The starting design is a 113-residue nanobody directed at the glutathione-dependent formaldehyde-activating protein GFA from Pseudomonadota. It meets the target's strands and adjoining loops with all three CDRs and part of its framework. Structures and outcomes alike are computed rather than measured, each effect resting on an assessment of the modelled interface.

Target sequence: MTQDYTGSCLCGAIAFELTGDIAAFFLCYCSRCRKGTGSAHAANLFAPDALIYWTRGAEHLRQYQHNNSRHCRSFCPTCASPMPQVQPDCIVIPAGCLDQVPEVPISAGICWSDRAKWVDGIAAADKTDGLPQNHSRR

Starting nanobody: DVQLQASGGGSVQAGGSLRLSCVASQNVSSLIFSGWYRQVPGSQRERVALIAHERLEYAGSVEGRFTISRDNAKNSIYLQMNNLKPEDSAVYYCRAFDYESYWGQGTQVTVSS

A model of the two together, with the target as the first chain:
């Protein structure tokens, strides 16, 4: 299924359009992905036959390749937002940089055994509709 | 690197069936995705079927007629092709992706009226 997406970094210096379908949506819990995002996982979309058009700021992109591993990140150096990685045979998109909801469900959580211990508490944690408040009687 | 060996092509009459096989040199269960593509001379390769974890996708032209599957014990990916039509004639290629794409050598499918 061919679809159109738009996205950008937080500061807006980099923007893009993506045309094509998403083949897979994985949440990766390995230590490299946790360190790369500063969070529980990396939420990556894989689009092997999609086309990307950079509508703004492609020349600002920076990439980091971690040693001889498969871990590679593309990002905006101004605001640190992760950006799509253009691989020879696939575009890898951080889900959070898209303006639309991906039309593919989460396929799996991968590298689950390497997850941080605190990840198991996420489902049970309280959810608030904004910043937590220190409720005081007034 | 992943090495892929495709087989199972041949000639059949319209309405017939074929099963394509693709044997991988590494564990197919750890791939990001794998799939089958086809190409008619003078055209670009088009994706026919894809498997990612437990998600299966098909091109609209083959949906309901083709089934992709894998057998992790045999490191193999299959394409069962039923109710074949002349327009299904092409060279079929298997693909495996693990941050790099690996392609089988292709197997010819010819469907006659």
């Amino acid at each position: 299924m061919t679809q159109d997406y738009t996205g950008s970094c937080l500061c807006g210096a980099i923007a893009f359009e993506l045309t094509g379908d998403i083949a897979a949506f994985f949440l990766c819990y390995c230590s490299r992905c946790r360190k790369g995002t500063g969070s529980a996982h990396a939420a990556n979309l894989f689009a092997p036959d999609a086309l990307i058009y950079w509508t703004r700021g492609a020349e600002h992109l920076r990439q980091y390749q971690h040693n001889n591993s498969r871990h590679c990140r593309s990002f905006c150096p101004t605001c640190a937002s992760p950006m799509p990685q253009v691989q020879p045979d696939c575009i890898v998109i951080p889900a959070g940089c898209l303006d639309q909801v991906p039309e593919v469900p989460i396929s799996a959580g991968i590298c689950w055994s390497d997850r941080a211990k605190w990840v198991d508490g996420i489902a049970a944690a309280d959810k608030t509709d904004g910043l937590p408040q220190n409720h005081s009687r007034r | 690197d992943v090495q892929l060996q495709a087989s199972g092509g041949g000639s059949v009459q319209a309405g017939g069936s074929l099963r394509l096989s693709c044997v991988a040199s590494q564990n197919v269960s750890s791939l990001i995705f794998s799939g089958w593509y086809r190409q008619v001379p003078g055209s670009q390769r088009e994706r026919v079927a894809l498997i990612a974890h437990e998600r299966l996708e098909y091109a609209g032209s083959v949906e309901g007629r083709f089934t992709i599957s894998r057998d992790n014990a045999k490191n193999s990916i299959y394409l069962q092709m039923n109710n074949l039509k002349p327009e299904d004639s092409a060279v079929y290629y298997c693909r495996a992706f693990d941050y790099e794409s690996y392609w089988g050598q292709g197997t010819q499918v010819t469907v006659s009226s």

Numbering is sequential along each chain, not by an antibody scheme. The binder's Ile32, His53, Phe97 and Tyr99 cover an aromatic patch formed by the target's Phe26 and Phe46. Its Arg47 and Arg95 form salt bridges with target Asp49, and Arg47 also pairs with Asp21. Each trial alters the best design so far, called the incumbent; changed residues always belong to the binder, and their partners to the target.

The first trial changes Ile32 to Phe in CDR1, and His53 to Ser and Glu57 to Asp in CDR2. Ile32 touches Phe26 and Phe46, His53 touches Phe26 and Ala108, and Glu57 lies near the like-charged Asp21. The variant is predicted to bind less strongly. Phe32 keeps both partners, but Ser53 misses Ala108, Asp57 has no steady contact, and Tyr99 leaves Phe46. Thinner coverage of the patch may be responsible, though no single change can be blamed.

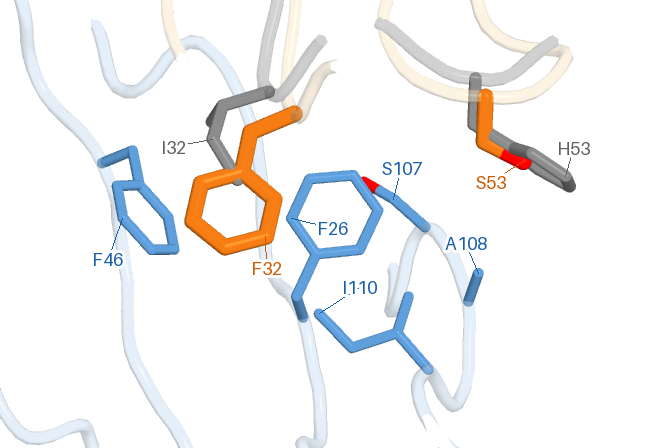
Ile32 to Phe and His53 to Ser near Phe26, Phe46 and Ala108, with old side chains gray, new ones orange and target residues blue. Each close-up shows one of several predicted models, with close polar atoms joined by dashes; a bond that most other predictions lack is treated as absent in the text.

Next, in CDR2, Ala52 goes to Thr and Arg55 to Val. Ala52 grazes Ala23 and Ala24, while Arg55 rests on Val104. The variant is predicted to lose affinity. Thr52 meets Ala24 and hydrogen-bonds to Ser107, and Val55 trades Val104 for Ser107. Arg47, however, loses its salt bridge with Asp49, which may outweigh the new contacts.

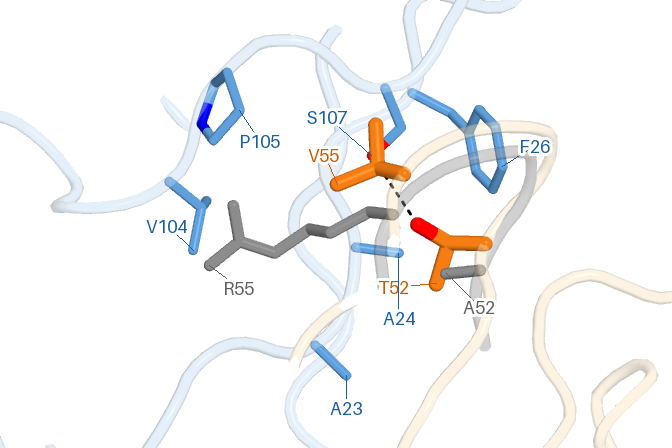
Ala52 to Thr and Arg55 to Val beside Ala24, Val104 and Ser107.

His53, which lies against Phe26 and Ala108, is then changed to Ile alone. Predicted recognition of the target is poorer than in the incumbent. The variant has no reliable placement, so one can only surmise that a branched, wholly nonpolar side chain fits less well than the flat, polar ring.

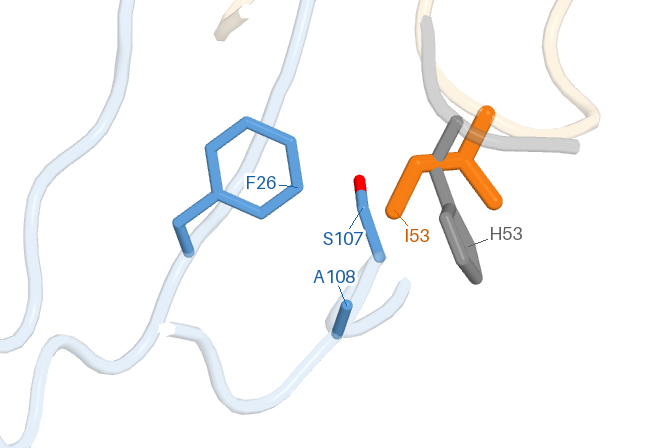
His53 to Ile near Phe26, Ser107 and Ala108.

Changing Ile32 to Pro replaces a side chain that spans Phe26 and Phe46. In comparison to the incumbent, this binder shows essentially no change in predicted affinity, and it is not kept. Pro32 touches only Phe26, but Phe33 leaves Pro48 for Phe46 and Ala24, amid other small rearrangements. The neighbour apparently compensates.

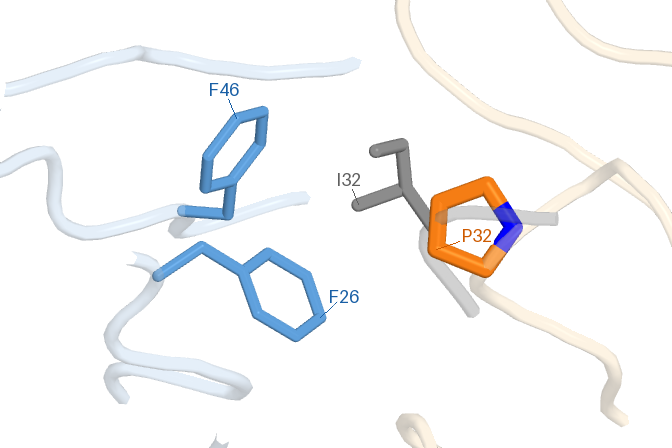
Ile32 to Pro beside Phe26 and Phe46.

The same Ile32, with its two aromatic partners, next goes to Glu. This variant is expected to bind much less strongly. No dependable pose emerges. A carboxylate would have to shed water against two phenylalanines without a countercharge, a likely cost that proline avoids.

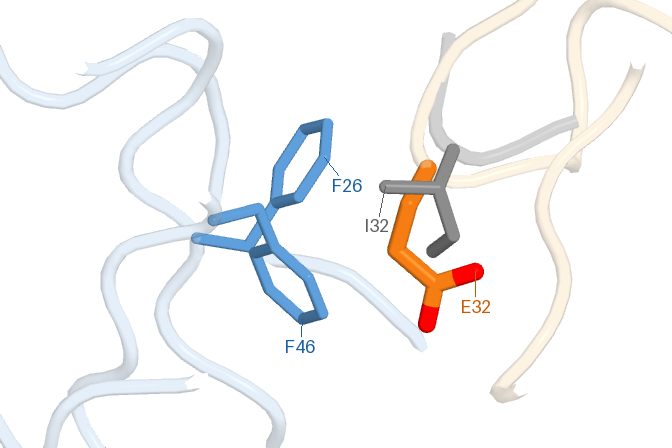
Ile32 to Glu beside Phe26 and Phe46.

In CDR3, Ser101, which touches Asp89, is changed to Asn. The variant is predicted to gain greatly in affinity and becomes the incumbent. Asn101 hydrogen-bonds to Asp89 and lies against Pro88, while Tyr99 adds a contact with Gln87. The longer amide seems to reach a bond that serine cannot, securing CDR3 against this target loop.

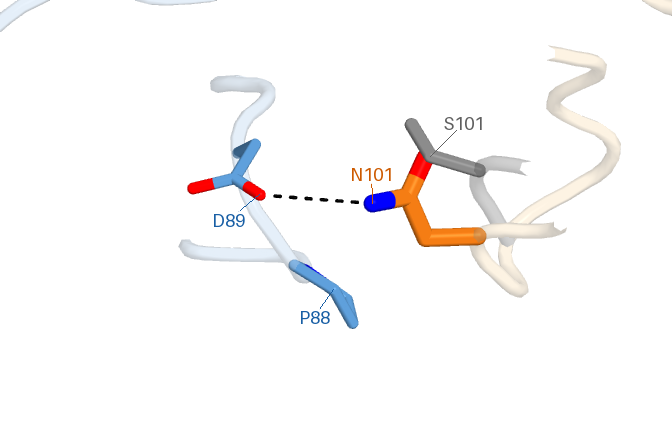
Ser101 to Asn beside Pro88 and Asp89.

The following trial pairs Ala52 to Arg with Asp98 to Ser. Ala52 only brushes Ala23, Ala24 and Phe26, whereas Asp98, in CDR3, makes a salt bridge and a backbone hydrogen bond with Arg70. Modelled recognition is far poorer than in the incumbent. The binder shifts, neither new residue makes more than a glancing contact, and Ile32 loses Phe46. Extra bulk at 52, the lost charge pair, or both could be the cause.

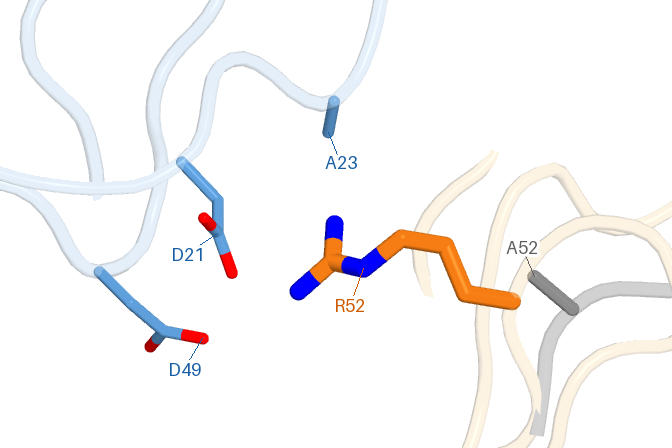
Ala52 to Arg near Asp21, Ala23 and Asp49, with the old binder laid onto the new pose.

Arg55 is now changed to Lys. In this incumbent the arginine touches Val104 and hydrogen-bonds to the backbone of Ala23. By comparison, the binder carrying Lys shows a predicted loss of affinity. Lys55 merely skims Ile22, Ala23 and Val104, and farther off the bond from Asn101 to Asp89 disappears. Charge alone evidently does not reproduce arginine's contacts in this setting.

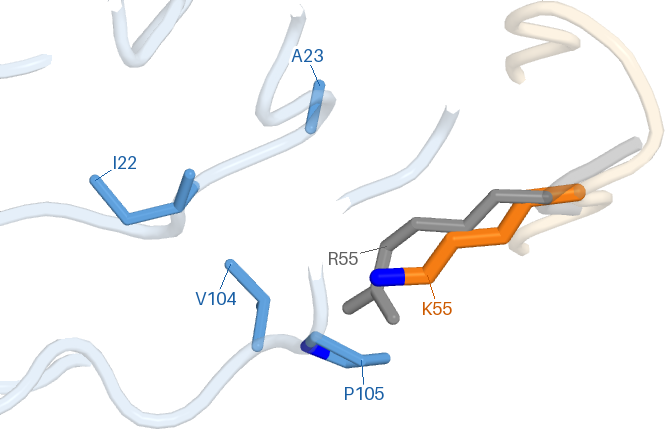
Arg55 to Lys near Ile22, Ala23 and Val104.

Two CDR3 changes follow, Phe97 to Tyr and Tyr99 to Leu. Both original rings touch Phe46 and Gln87; Phe97 also meets Cys90, and Tyr99 meets Val92. The variant is predicted to bind far less strongly. Tyr97 keeps Phe46 and Cys90 and hydrogen-bonds to Gln87, but Leu99 reaches only Arg70, and Asn101 loses Pro88. Removing the ring at 99 is a plausible cause, though it is not tested alone.

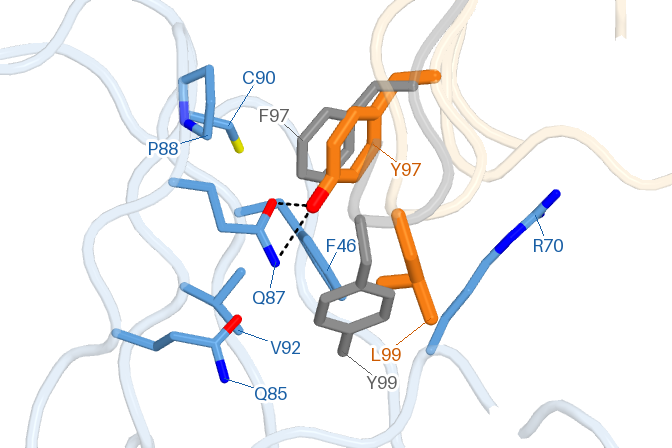
Phe97 to Tyr and Tyr99 to Leu near Phe46, Arg70, Gln87 and Cys90.

Another trial changes Leu31 to Phe and Phe97 to Trp. Leu31, in CDR1, has no steady partner, while Phe97 sits against Phe46, Gln87 and Cys90. The variant gains predicted affinity, and both changes enter the incumbent. Trp97 retains all three partners and adds a hydrogen bond to the backbone of Pro88, although Tyr99 loses Val92. Phe31 makes no lasting contact. The indole, which offers both a broad face and a donor, is the likelier contributor, but the two changes are not separated.

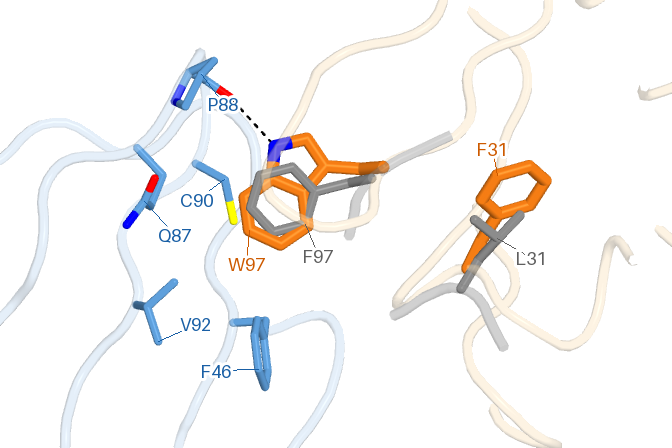
Phe97 to Trp and Leu31 to Phe, shown with Phe46, Gln87, Pro88 and Cys90.

Three glutamates are then replaced: Glu54 to Arg and Glu57 to Met in CDR2, and Glu100 to Gln in CDR3. Only Glu57 reaches the target, just touching Ile22. Predicted recognition improves over the incumbent, and all three changes are carried forward. Met57 settles against Asp21 and Ala23, while Arg54 and Gln100 have no steady partners. The gain may reflect this packing, less negative charge facing a site with several aspartates, or both.

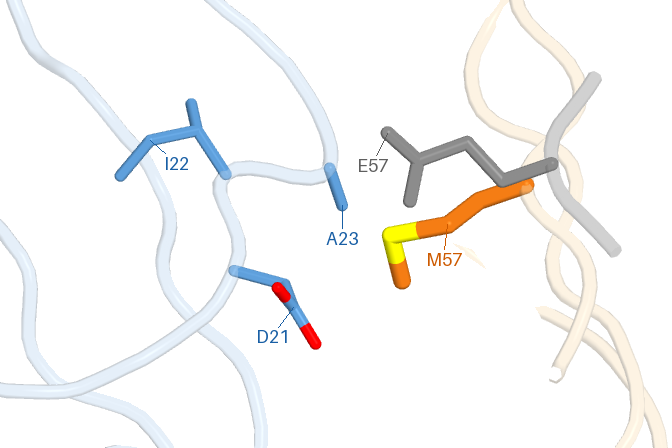
Glu57 to Met beside Asp21, Ile22 and Ala23.

Arg55 to Lys is tried on this new incumbent, where the arginine rests on Val104. The binder carrying it shows about the same expected affinity, and Arg stays. This time Lys55 hydrogen-bonds to the backbone of Ile22 and lies against Ala23, perhaps offsetting the loss of Val104. The same change can thus fare differently as its surroundings change.

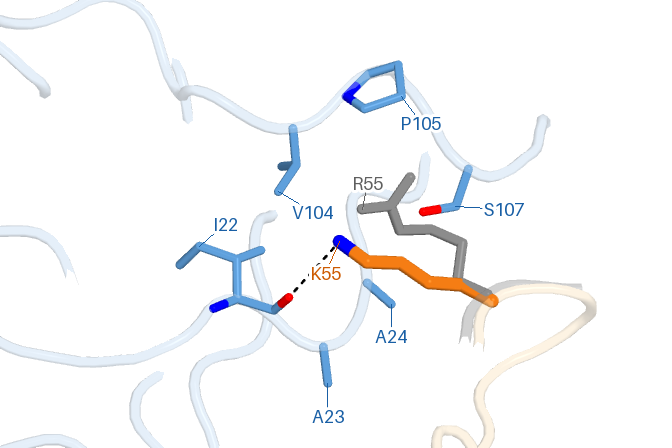
Arg55 to Lys near Ile22, Ala23 and Val104.

The next trial combines Phe33 to Asn, Tyr99 to Phe and Asn101 to Leu. Phe33, in CDR1, touches Pro48 and Cys90; Tyr99 touches Phe46, Arg70 and Gln87; and Asn101 meets Pro88 and bonds to Asp89. The variant is expected to bind much more weakly. It cannot be placed with confidence. A ring, a hydroxyl and a hydrogen-bonding amide are removed at once, and their separate costs are unknown.

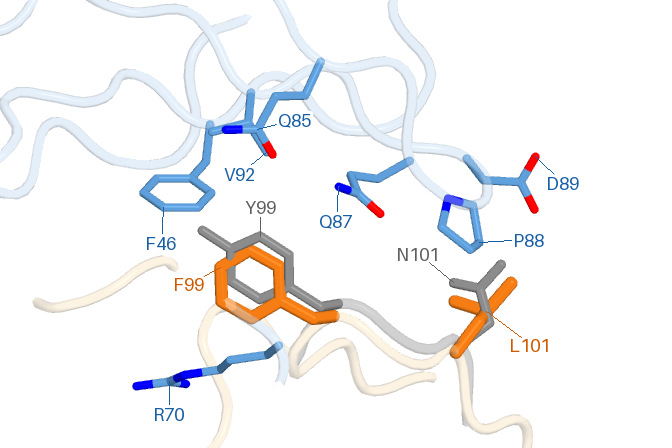
Tyr99 to Phe and Asn101 to Leu near Phe46, Gln87 and Asp89, with the variant laid onto the earlier design's pose.

Ile32 to Asn, Arg55 to Thr and Asp98 to Glu come together next. Ile32 spans Phe26 and Phe46, Arg55 touches Val104, and Asp98 now has only slight contact with Arg70. The variant loses affinity in the prediction. Glu98 makes a salt bridge with Arg70 and Thr55 bonds to Ser107, but contacts with Phe26 at 32, Val104 at 55 and Pro88 at 101 are lost. The new polar bonds seem not to repay the lost packing.

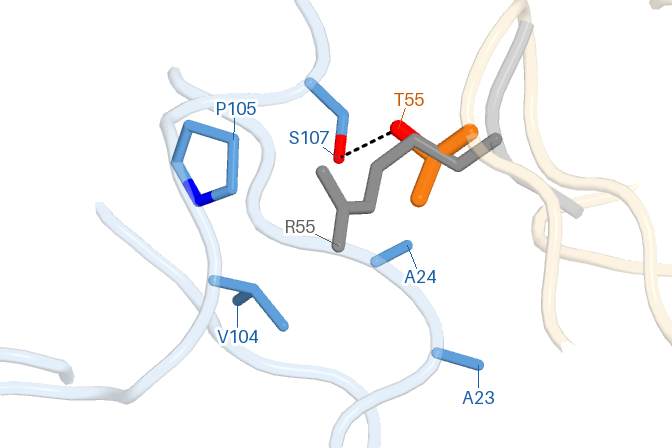
Arg55 to Thr near Val104 and Ser107.

Phe33 is then changed to Glu and Tyr99 to Ile. The first ring covers Pro48 and Cys90, the second Phe46, Arg70 and Gln87. Computed recognition is far poorer than in the incumbent. With no trustworthy pose, the reason is an inference: two aromatic surfaces are gone, and a charge is put against a largely nonpolar spot.

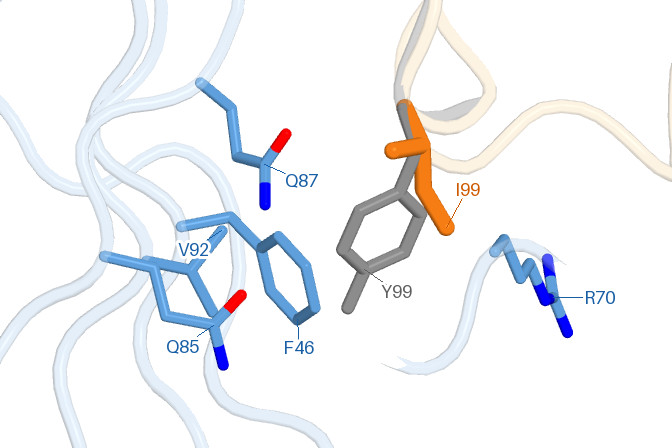
Tyr99 to Ile near Phe46, Arg70 and Gln87, with the variant laid onto the earlier design's pose.

His53, still against Phe26 and Ala108, is changed to Asn. Compared with the incumbent, this binder shows no appreciable change in predicted affinity, and His is retained. Asn53 keeps Phe26 and exchanges Ala108 for a hydrogen bond to the backbone of Ser107. A planar, polar group may be what suits this position, which would fit the poorer results of the variants carrying Ile or Ser.

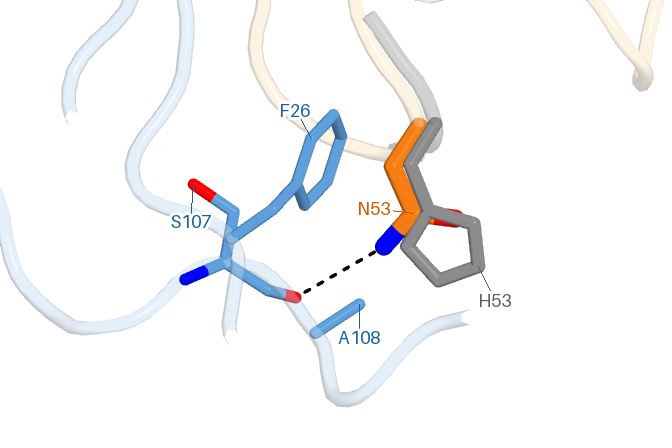
His53 to Asn beside Phe26, Ser107 and Ala108.

The best design overall carries Leu31 to Phe, Glu54 to Arg, Glu57 to Met, Phe97 to Trp, Glu100 to Gln and Ser101 to Asn. It is predicted to bind far better than the start, with a confidently modelled interface.

Final nanobody: DVQLQASGGGSVQAGGSLRLSCVASQNVSSFIFSGWYRQVPGSQRERVALIAHRRLMYAGSVEGRFTISRDNAKNSIYLQMNNLKPEDSAVYYCRAWDYQNYWGQGTQVTVSS

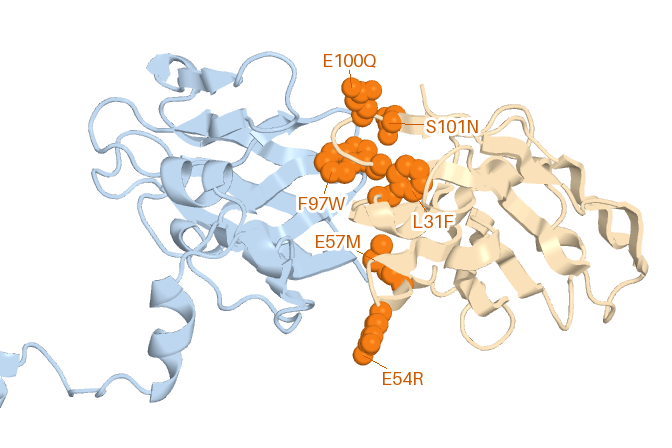
The final complex, with the target pale blue, the binder pale orange and side chains that differ from the start as orange spheres.

Against this target, the predictions favor nonpolar cover for its Phe26, Phe46, Pro48 and Cys90, supplied by the binder's Ile32 (or Pro), Phe33, Trp97 and Tyr99. They favor hydrogen-bond donors facing the target's Pro88 and Asp89, most clearly Asn101 and probably the indole of Trp97. In CDR2 they favor a small residue at 52, His or Asn at 53, a long basic side chain at 55, and an uncharged one such as Met at 57. The binder's Arg47 and Arg95, never varied, pair with target Asp49 in the final design and appear worth keeping. The predictions disfavor an acid at 32, Ile at 53, and combinations that replace Phe33 or Tyr99 or trade established packing for scattered polar bonds.